Researcher: The design is a nanobody against the BH2997 protein of Halalkalibacterium halodurans.

The target sequence is: MDVSFVRDYINLVDHLSDALLLVDKTYEFIGMSAEEWGRLSSQEKRGYLQTMADDVIYALGAMQKVRVGESIISYEHQAQAIIVNSANDVAHVIRLK

The starting nanobody is: QVQLQESGGGLVQAGGSLRLSCAASGTTLSNKILGWYRQAPGKERELVASIAPFGITVYADSVKGRFTISRDNAKNTVYLQMNSLKPEDTAVYYCAVIINRGFLGPPEVAYWGQGTQVTVSS

How does it sit?

Modeller: Mostly against target helices. With each chain numbered sequentially, not by an antibody scheme, binder Phe54 in CDR2 nestles among target Phe29, Ile30, Thr51, Met52 and Asp55. Binder Ile33, Ser50 and Asn100, one from each CDR, meet target Tyr58, while CDR3 also reaches a hydrophobic patch around target Leu60 and Tyr75. All structures and effects on binding here are computed estimates, untested by experiment.

Researcher: The first candidate combines F54K and R101Y. Binder Phe54 fills that pocket and makes a backbone hydrogen bond to target Asp55; binder Arg101 rests on target Phe5. What happens?

Modeller: The pair is predicted to be damaging, and no reliable pose emerges. A charged lysine probably suits the greasy pocket poorly, but either replacement could be responsible.

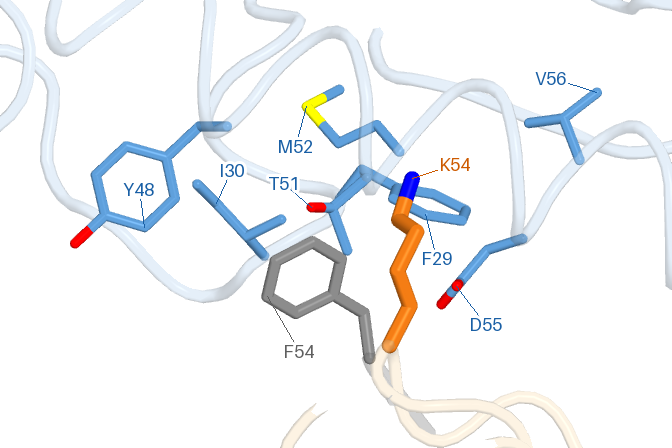
F54K on the earlier pose, near target Phe29, Ile30 and Met52, with the old side chain gray, the new one orange and target residues blue. Each close-up shows one of several predicted models, with close polar atoms joined by dashes; a bond that most other predictions lack is treated as absent in the text.

Researcher: What about I56L? This CDR2 isoleucine touches target Phe29, Asp55 and Ala59.

Modeller: It is predicted to be damaging, with the placement left uncertain. Leucine is the same size but branches farther from the backbone, so shape may matter here.

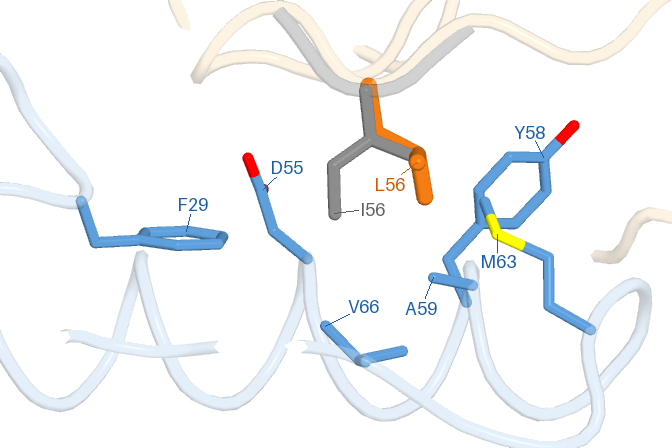
I56L on the earlier pose, beside target Phe29, Asp55 and Ala59.

Researcher: And F54T alone, replacing the ring that lies against target Phe29 and Met52?

Modeller: The prediction is damaging, without a dependable pose. Threonine is presumably too small and polar to fill the ring's space.

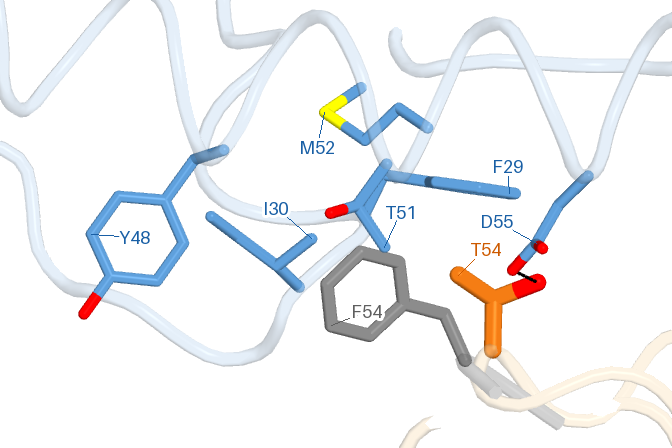
F54T with target Phe29, Ile30 and Met52.

Researcher: Take S50T, F103N and E108K. Binder Ser50 hydrogen-bonds to target Tyr58, Phe103 contacts target Leu60, Tyr75, Ile82 and Leu96, and Glu108 grazes target Met1.

Modeller: Together they are predicted to be damaging, and the binder finds no convincing position. A polar amide on a hydrophobic patch is one suspect, though nothing isolates it.

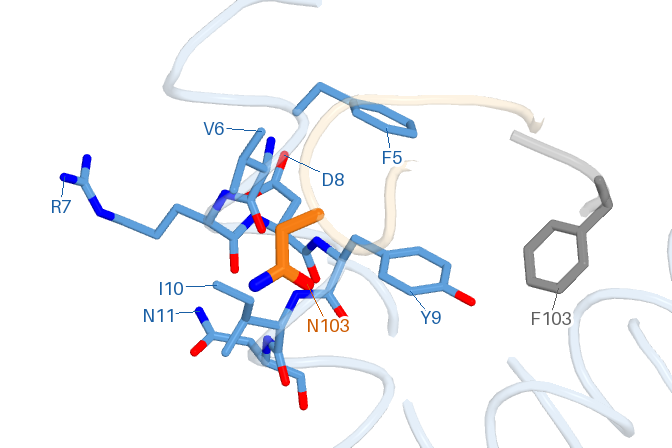
F103N on the earlier pose, with target Phe5, Val6 and Tyr9.

Researcher: How do F54L, G102V and F103Y fare? The two binder phenylalanines occupy their separate hydrophobic sites, and Gly102 brushes target Ile57, Tyr58 and Gly61.

Modeller: This candidate is predicted to be damaging. Both sites change while a flexible glycine disappears, and with no trustworthy pose I cannot separate those effects.

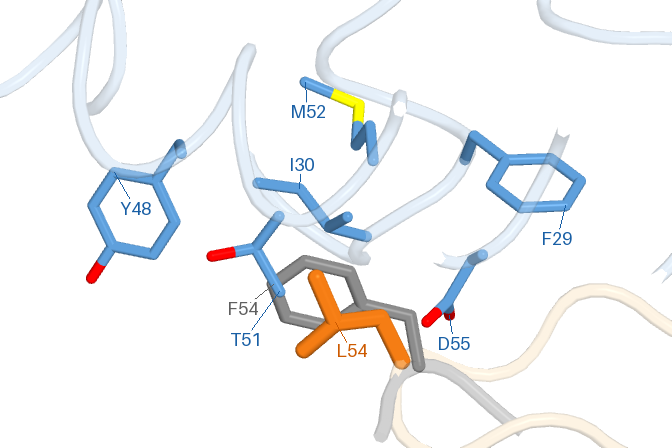
F54L with target Phe29, Ile30 and Met52.

Researcher: F54W puts a larger ring where the binder meets target Phe29, Ile30 and Met52. What follows?

Modeller: Tryptophan is predicted to be damaging, and the complex is poorly defined. Aromatic character alone seems insufficient; the pocket may not accommodate the larger ring.

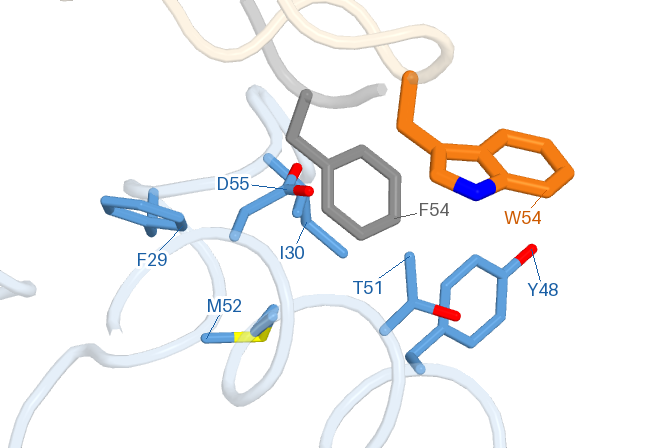
F54W with target Phe29, Thr51 and Met52.

Researcher: In CDR1, Ile33 leans on target Tyr58. What does I33L do?

Modeller: It is predicted to be tolerated, with no real change, so the starting design remains the incumbent. Leucine keeps that contact, and binder Leu104 picks up target Leu12. Either branched side chain apparently covers the tyrosine adequately.

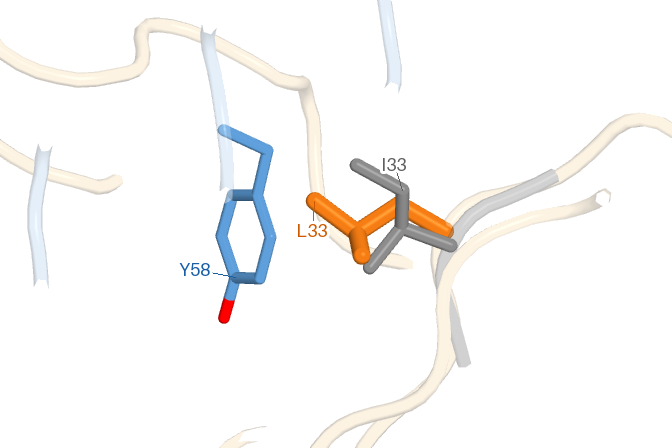
I33L beside target Tyr58.

Researcher: Consider V58I, N100R and L104R. Binder Val58 touches target Ala62, and Leu104 touches target Phe5 and Leu96. Binder Asn100 lies against target Tyr58, hydrogen-bonding to Tyr9 and the Asp54 backbone.

Modeller: The combination is predicted to be damaging and yields no credible pose. Two long, charged arginines may fit badly among those rings, but the individual costs are unknown.

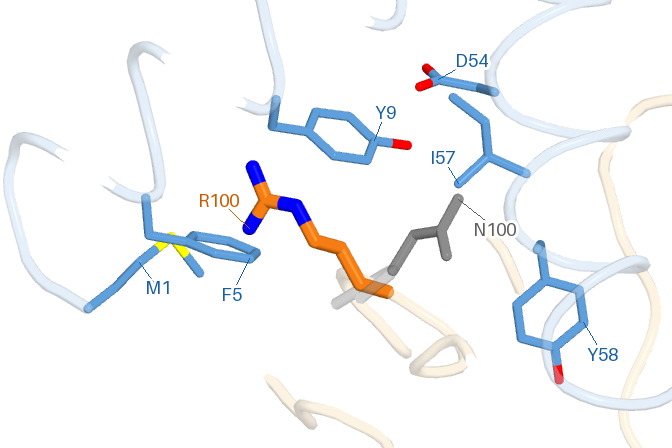
N100R on the earlier pose, near target Tyr9, Asp54 and Tyr58.

Researcher: What of A52S, F54P and F103L? Binder Ala52 sits against target Asp55, Phe54 by target Phe29, and Phe103 by target Leu60 and Tyr75.

Modeller: Damaging is the prediction, with the arrangement unresolved. Proline removes the ring at 54 and constrains the backbone, which could suffice, so this says little about the other replacements.

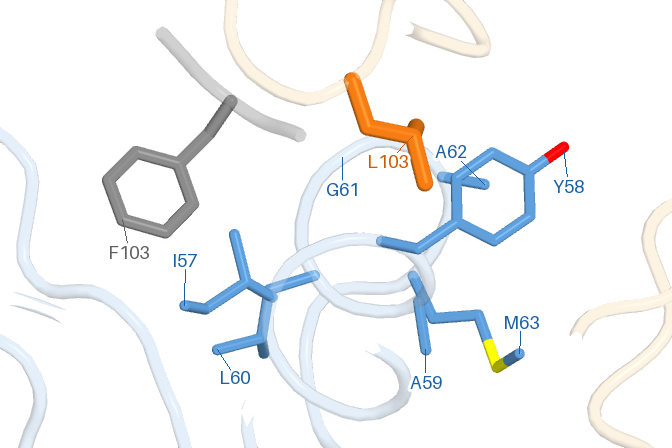
F103L on the earlier pose, near target Ile57, Leu60 and Gly61.

Researcher: And G102N alone? That CDR3 glycine only skims target Ile57, Tyr58 and Gly61.

Modeller: The replacement is predicted to be tolerated but about neutral, and is not kept. Asparagine reaches target Phe5, which binder Arg101 and Leu104 release. Binder Asn100 trades its bond to the target Asp54 backbone for more contact with Tyr9, and binder Pro53 meets target Asp55. Gains and losses seem to cancel.

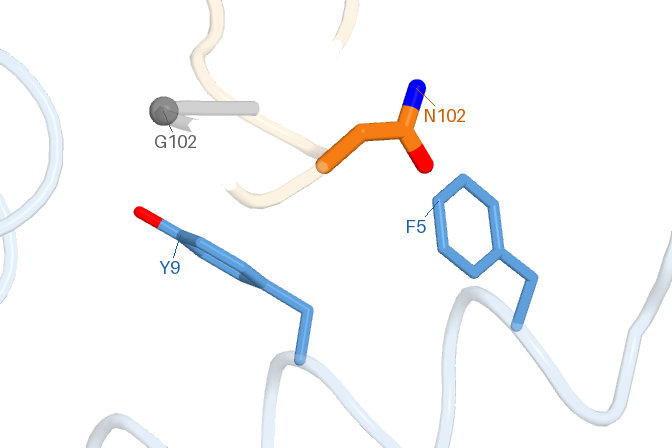
G102N near target Phe5 and Tyr9, with the old binder laid onto the new pose.

Researcher: Next come A52E, G55L and F103Q. Binder Ala52 contacts target Asp55, Gly55 barely reaches it, and Phe103 covers the target's Leu60 patch.

Modeller: These are predicted to be damaging, with no settled pose. Glutamate beside an aspartate could be repelled, and glutamine makes a hydrophobic contact polar, but neither explanation is isolated.

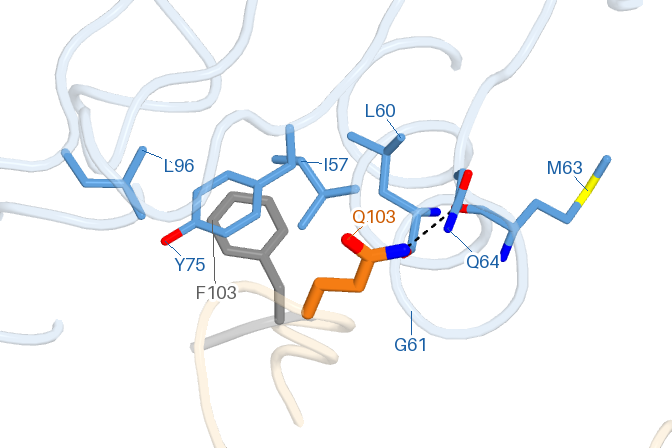
F103Q with target Ile57, Leu60 and Tyr75.

Researcher: What about N100K with F103S? Binder Asn100 bonds to target Tyr9 and the Asp54 backbone, and Phe103 lies on the same patch.

Modeller: The prediction is damaging, and the placement is doubtful. Lysine cannot reproduce an amide's hydrogen bonding and serine offers little nonpolar surface, so both may contribute.

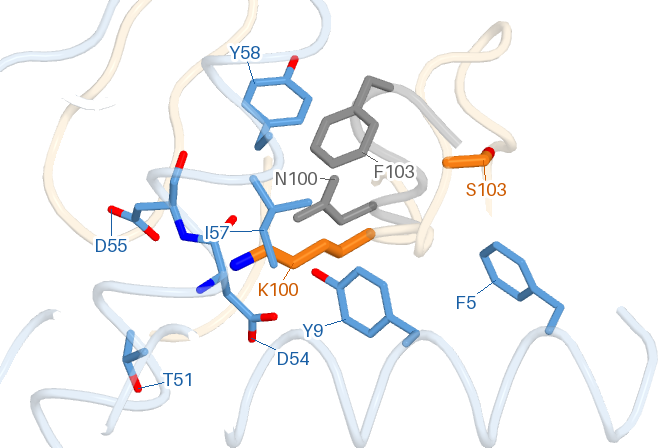
F103S and N100K on the earlier pose, with target Tyr9, Asp54 and Tyr58.

Researcher: Take N31F, P53R and V58I. Binder Asn31 has no consistent contact, Pro53 grazes target Thr51 and Asp55, and Val58 touches target Ala62.

Modeller: This candidate is predicted to be strongly advantageous and becomes the incumbent, carrying all three forward. Arg53 lies against target Thr51, forms salt bridges with Asp54 and Asp55, and bonds to Asp55 through its backbone. Ile58 adds target Tyr58, while Phe31 finds no stable partner. Binder Phe54 and Ile56 stop packing against target Asp55. Removing proline frees a backbone NH, which may help, but the credit cannot be divided.

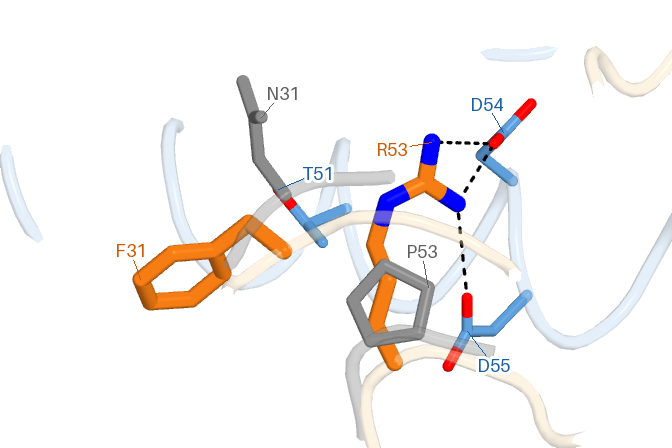
P53R and N31F, with target Thr51, Asp54 and Asp55.

Researcher: On that incumbent, what do S50P, R53I and T57K do? Binder Ser50 hydrogen-bonds to target Tyr58, Arg53 pairs with the two aspartates, and Thr57 brushes target Met63.

Modeller: They are predicted to be severely damaging. Pro50 still touches target Tyr58 but loses the hydrogen bond. Ile53 keeps the backbone bond without the salt bridges, Lys57 has no lasting contact, and binder Asn100 loses a bond to target Asp54. Stripping several polar interactions is a plausible cause, though proline could also strain the binder.

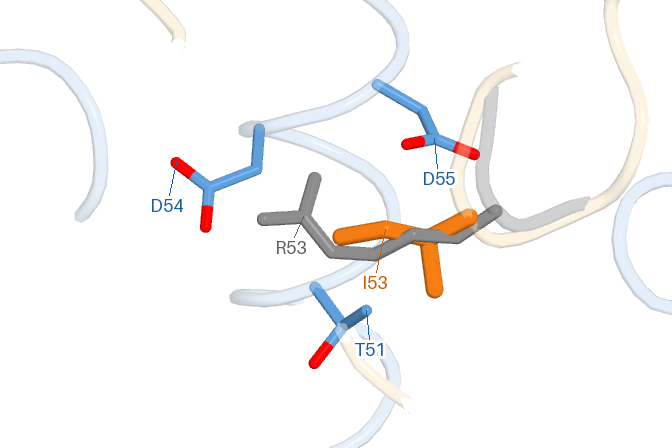
R53I with target Thr51, Asp54 and Asp55.

Researcher: And R53S alone, replacing the arginine that bridges to target Asp54 and Asp55?

Modeller: Serine is predicted to be highly advantageous, giving a new incumbent. The salt bridges go, but Ser53 hydrogen-bonds to target Asp55 through both side chain and backbone. Binder Phe31 now settles on target Tyr48 and Thr51, and binder Asn100 against target Tyr9. A small donor probably satisfies the aspartate while leaving room for closer packing.

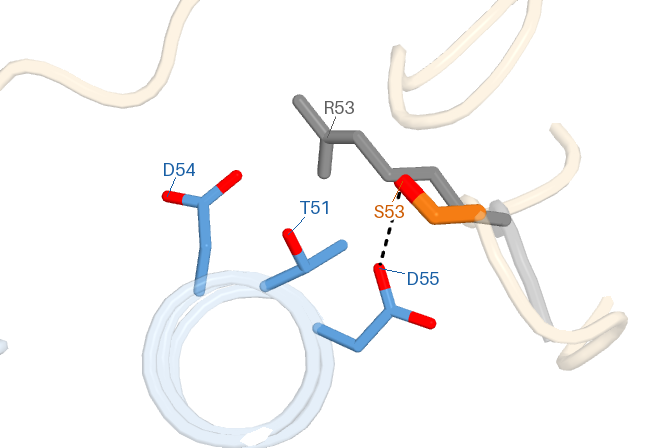
R53S with target Thr51, Asp54 and Asp55.

Researcher: How about N100Q? Binder Asn100 now hydrogen-bonds to target Tyr9 and Asp54 and touches Tyr9 and Tyr58.

Modeller: It is predicted to be tolerated, without a gain, so asparagine stays. Glutamine contacts target Tyr9, Ile57 and Tyr58 but loses the hydrogen bonds, and binder Arg101 leaves target Phe5. Packing may compensate, suggesting those bonds are not essential.

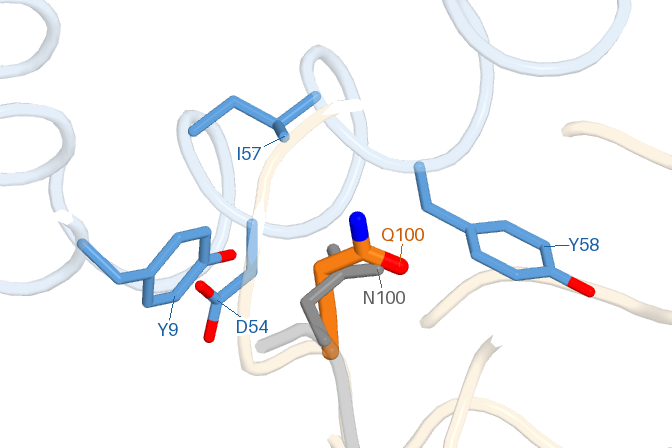
Target Tyr9, Asp54, Ile57 and Tyr58 around N100Q.

Researcher: What about F103I with G105V? Binder Phe103 touches target Ile57, Leu60, Tyr75, Ile82 and Leu96, while Gly105 has no regular partner.

Modeller: The pair is predicted to be advantageous, and both join the incumbent. Ile103 keeps target Ile57, Leu60 and Tyr75, and Val105 gains target Phe5. The patch evidently accepts an aliphatic side chain, and valine adds nonpolar contact, though either replacement might drive the improvement.

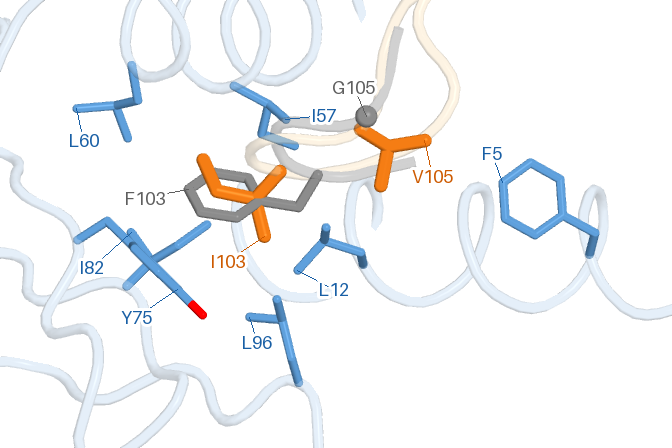
F103I and G105V with target Phe5, Ile57, Leu60 and Tyr75.

Researcher: Now F54L by itself. Binder Phe54 currently touches target Phe29, Ile30, Tyr48, Thr51 and Met52, with its backbone bonded to Asp55.

Modeller: That is predicted to be very damaging. Leucine keeps the bond and most neighbors and touches target Asp55, but misses Tyr48. Binder Phe31 loses target Tyr48 and Thr51, and binder Ile103 loses target Ile57. The flat ring probably fills the pocket in a way that supports the wider interface.

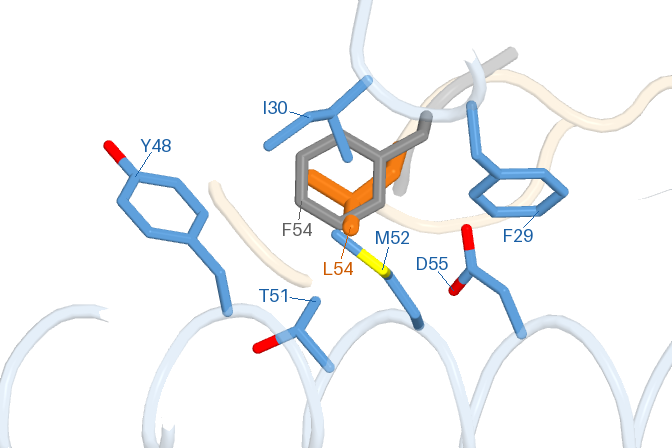
F54L with target Phe29, Ile30, Tyr48 and Met52.

Researcher: And F31N with R101H? Binder Phe31 rests on target Tyr48 and Thr51, and Arg101 on target Met1 and Phe5.

Modeller: They are predicted to be tolerated, leaving things much as they were, and the incumbent stands. Asn31 only grazes target Thr51, and His101 only brushes target Met1 and Tyr9. The contacts do not explain why this costs so little; both positions may be peripheral.

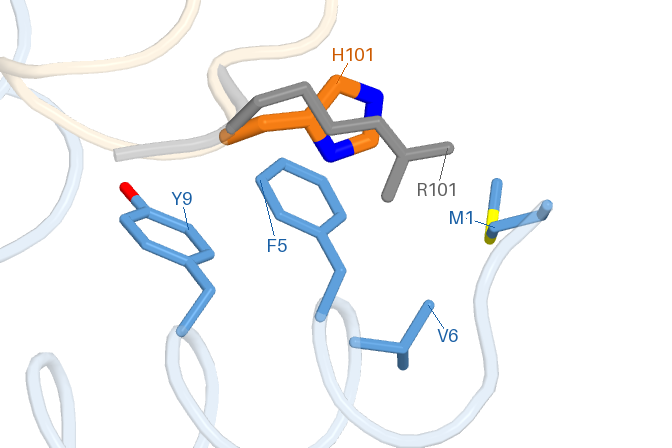
R101H with target Met1, Phe5 and Tyr9.

Researcher: Which design comes out best overall?

Modeller: The one carrying N31F, P53S, V58I, F103I and G105V. It is predicted to bind far better than the start, with a confidently modelled interface.

Its sequence is: QVQLQESGGGLVQAGGSLRLSCAASGTTLSFKILGWYRQAPGKERELVASIASFGITIYADSVKGRFTISRDNAKNTVYLQMNSLKPEDTAVYYCAVIINRGILVPPEVAYWGQGTQVTVSS

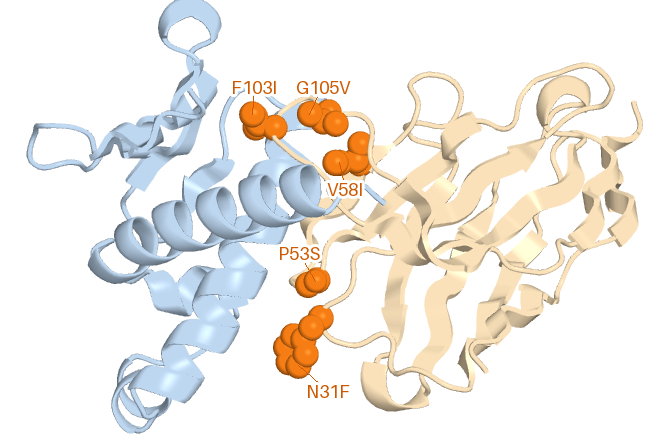
The final complex, with the target pale blue, the binder pale orange and side chains that differ from the start as orange spheres.

Researcher: So what does this target want from a binder?

Modeller: The predictions favor phenylalanine at binder position 54, in the pocket lined by target Phe29, Ile30, Tyr48, Thr51 and Met52. Beside it they favor serine at 53, whose hydrogen bonds to target Asp55 serve better than arginine's salt bridges, and isoleucine at 56. Around target Tyr58, the best design uses serine at 50, isoleucine at 58, and isoleucine at 33, where leucine also serves. Position 100 accepts either neutral amide. In CDR3, the favored pairing is isoleucine at 103, against target Ile57, Leu60 and Tyr75, with valine at 105 against target Phe5. Positions 31, 101 and 102 look more permissive.

The predictions argue most clearly against threonine, leucine or tryptophan at 54 and leucine at 56. Polar residues at 103, positive charges at 100 and proline at 50 also look best avoided, though that evidence comes only from combined replacements.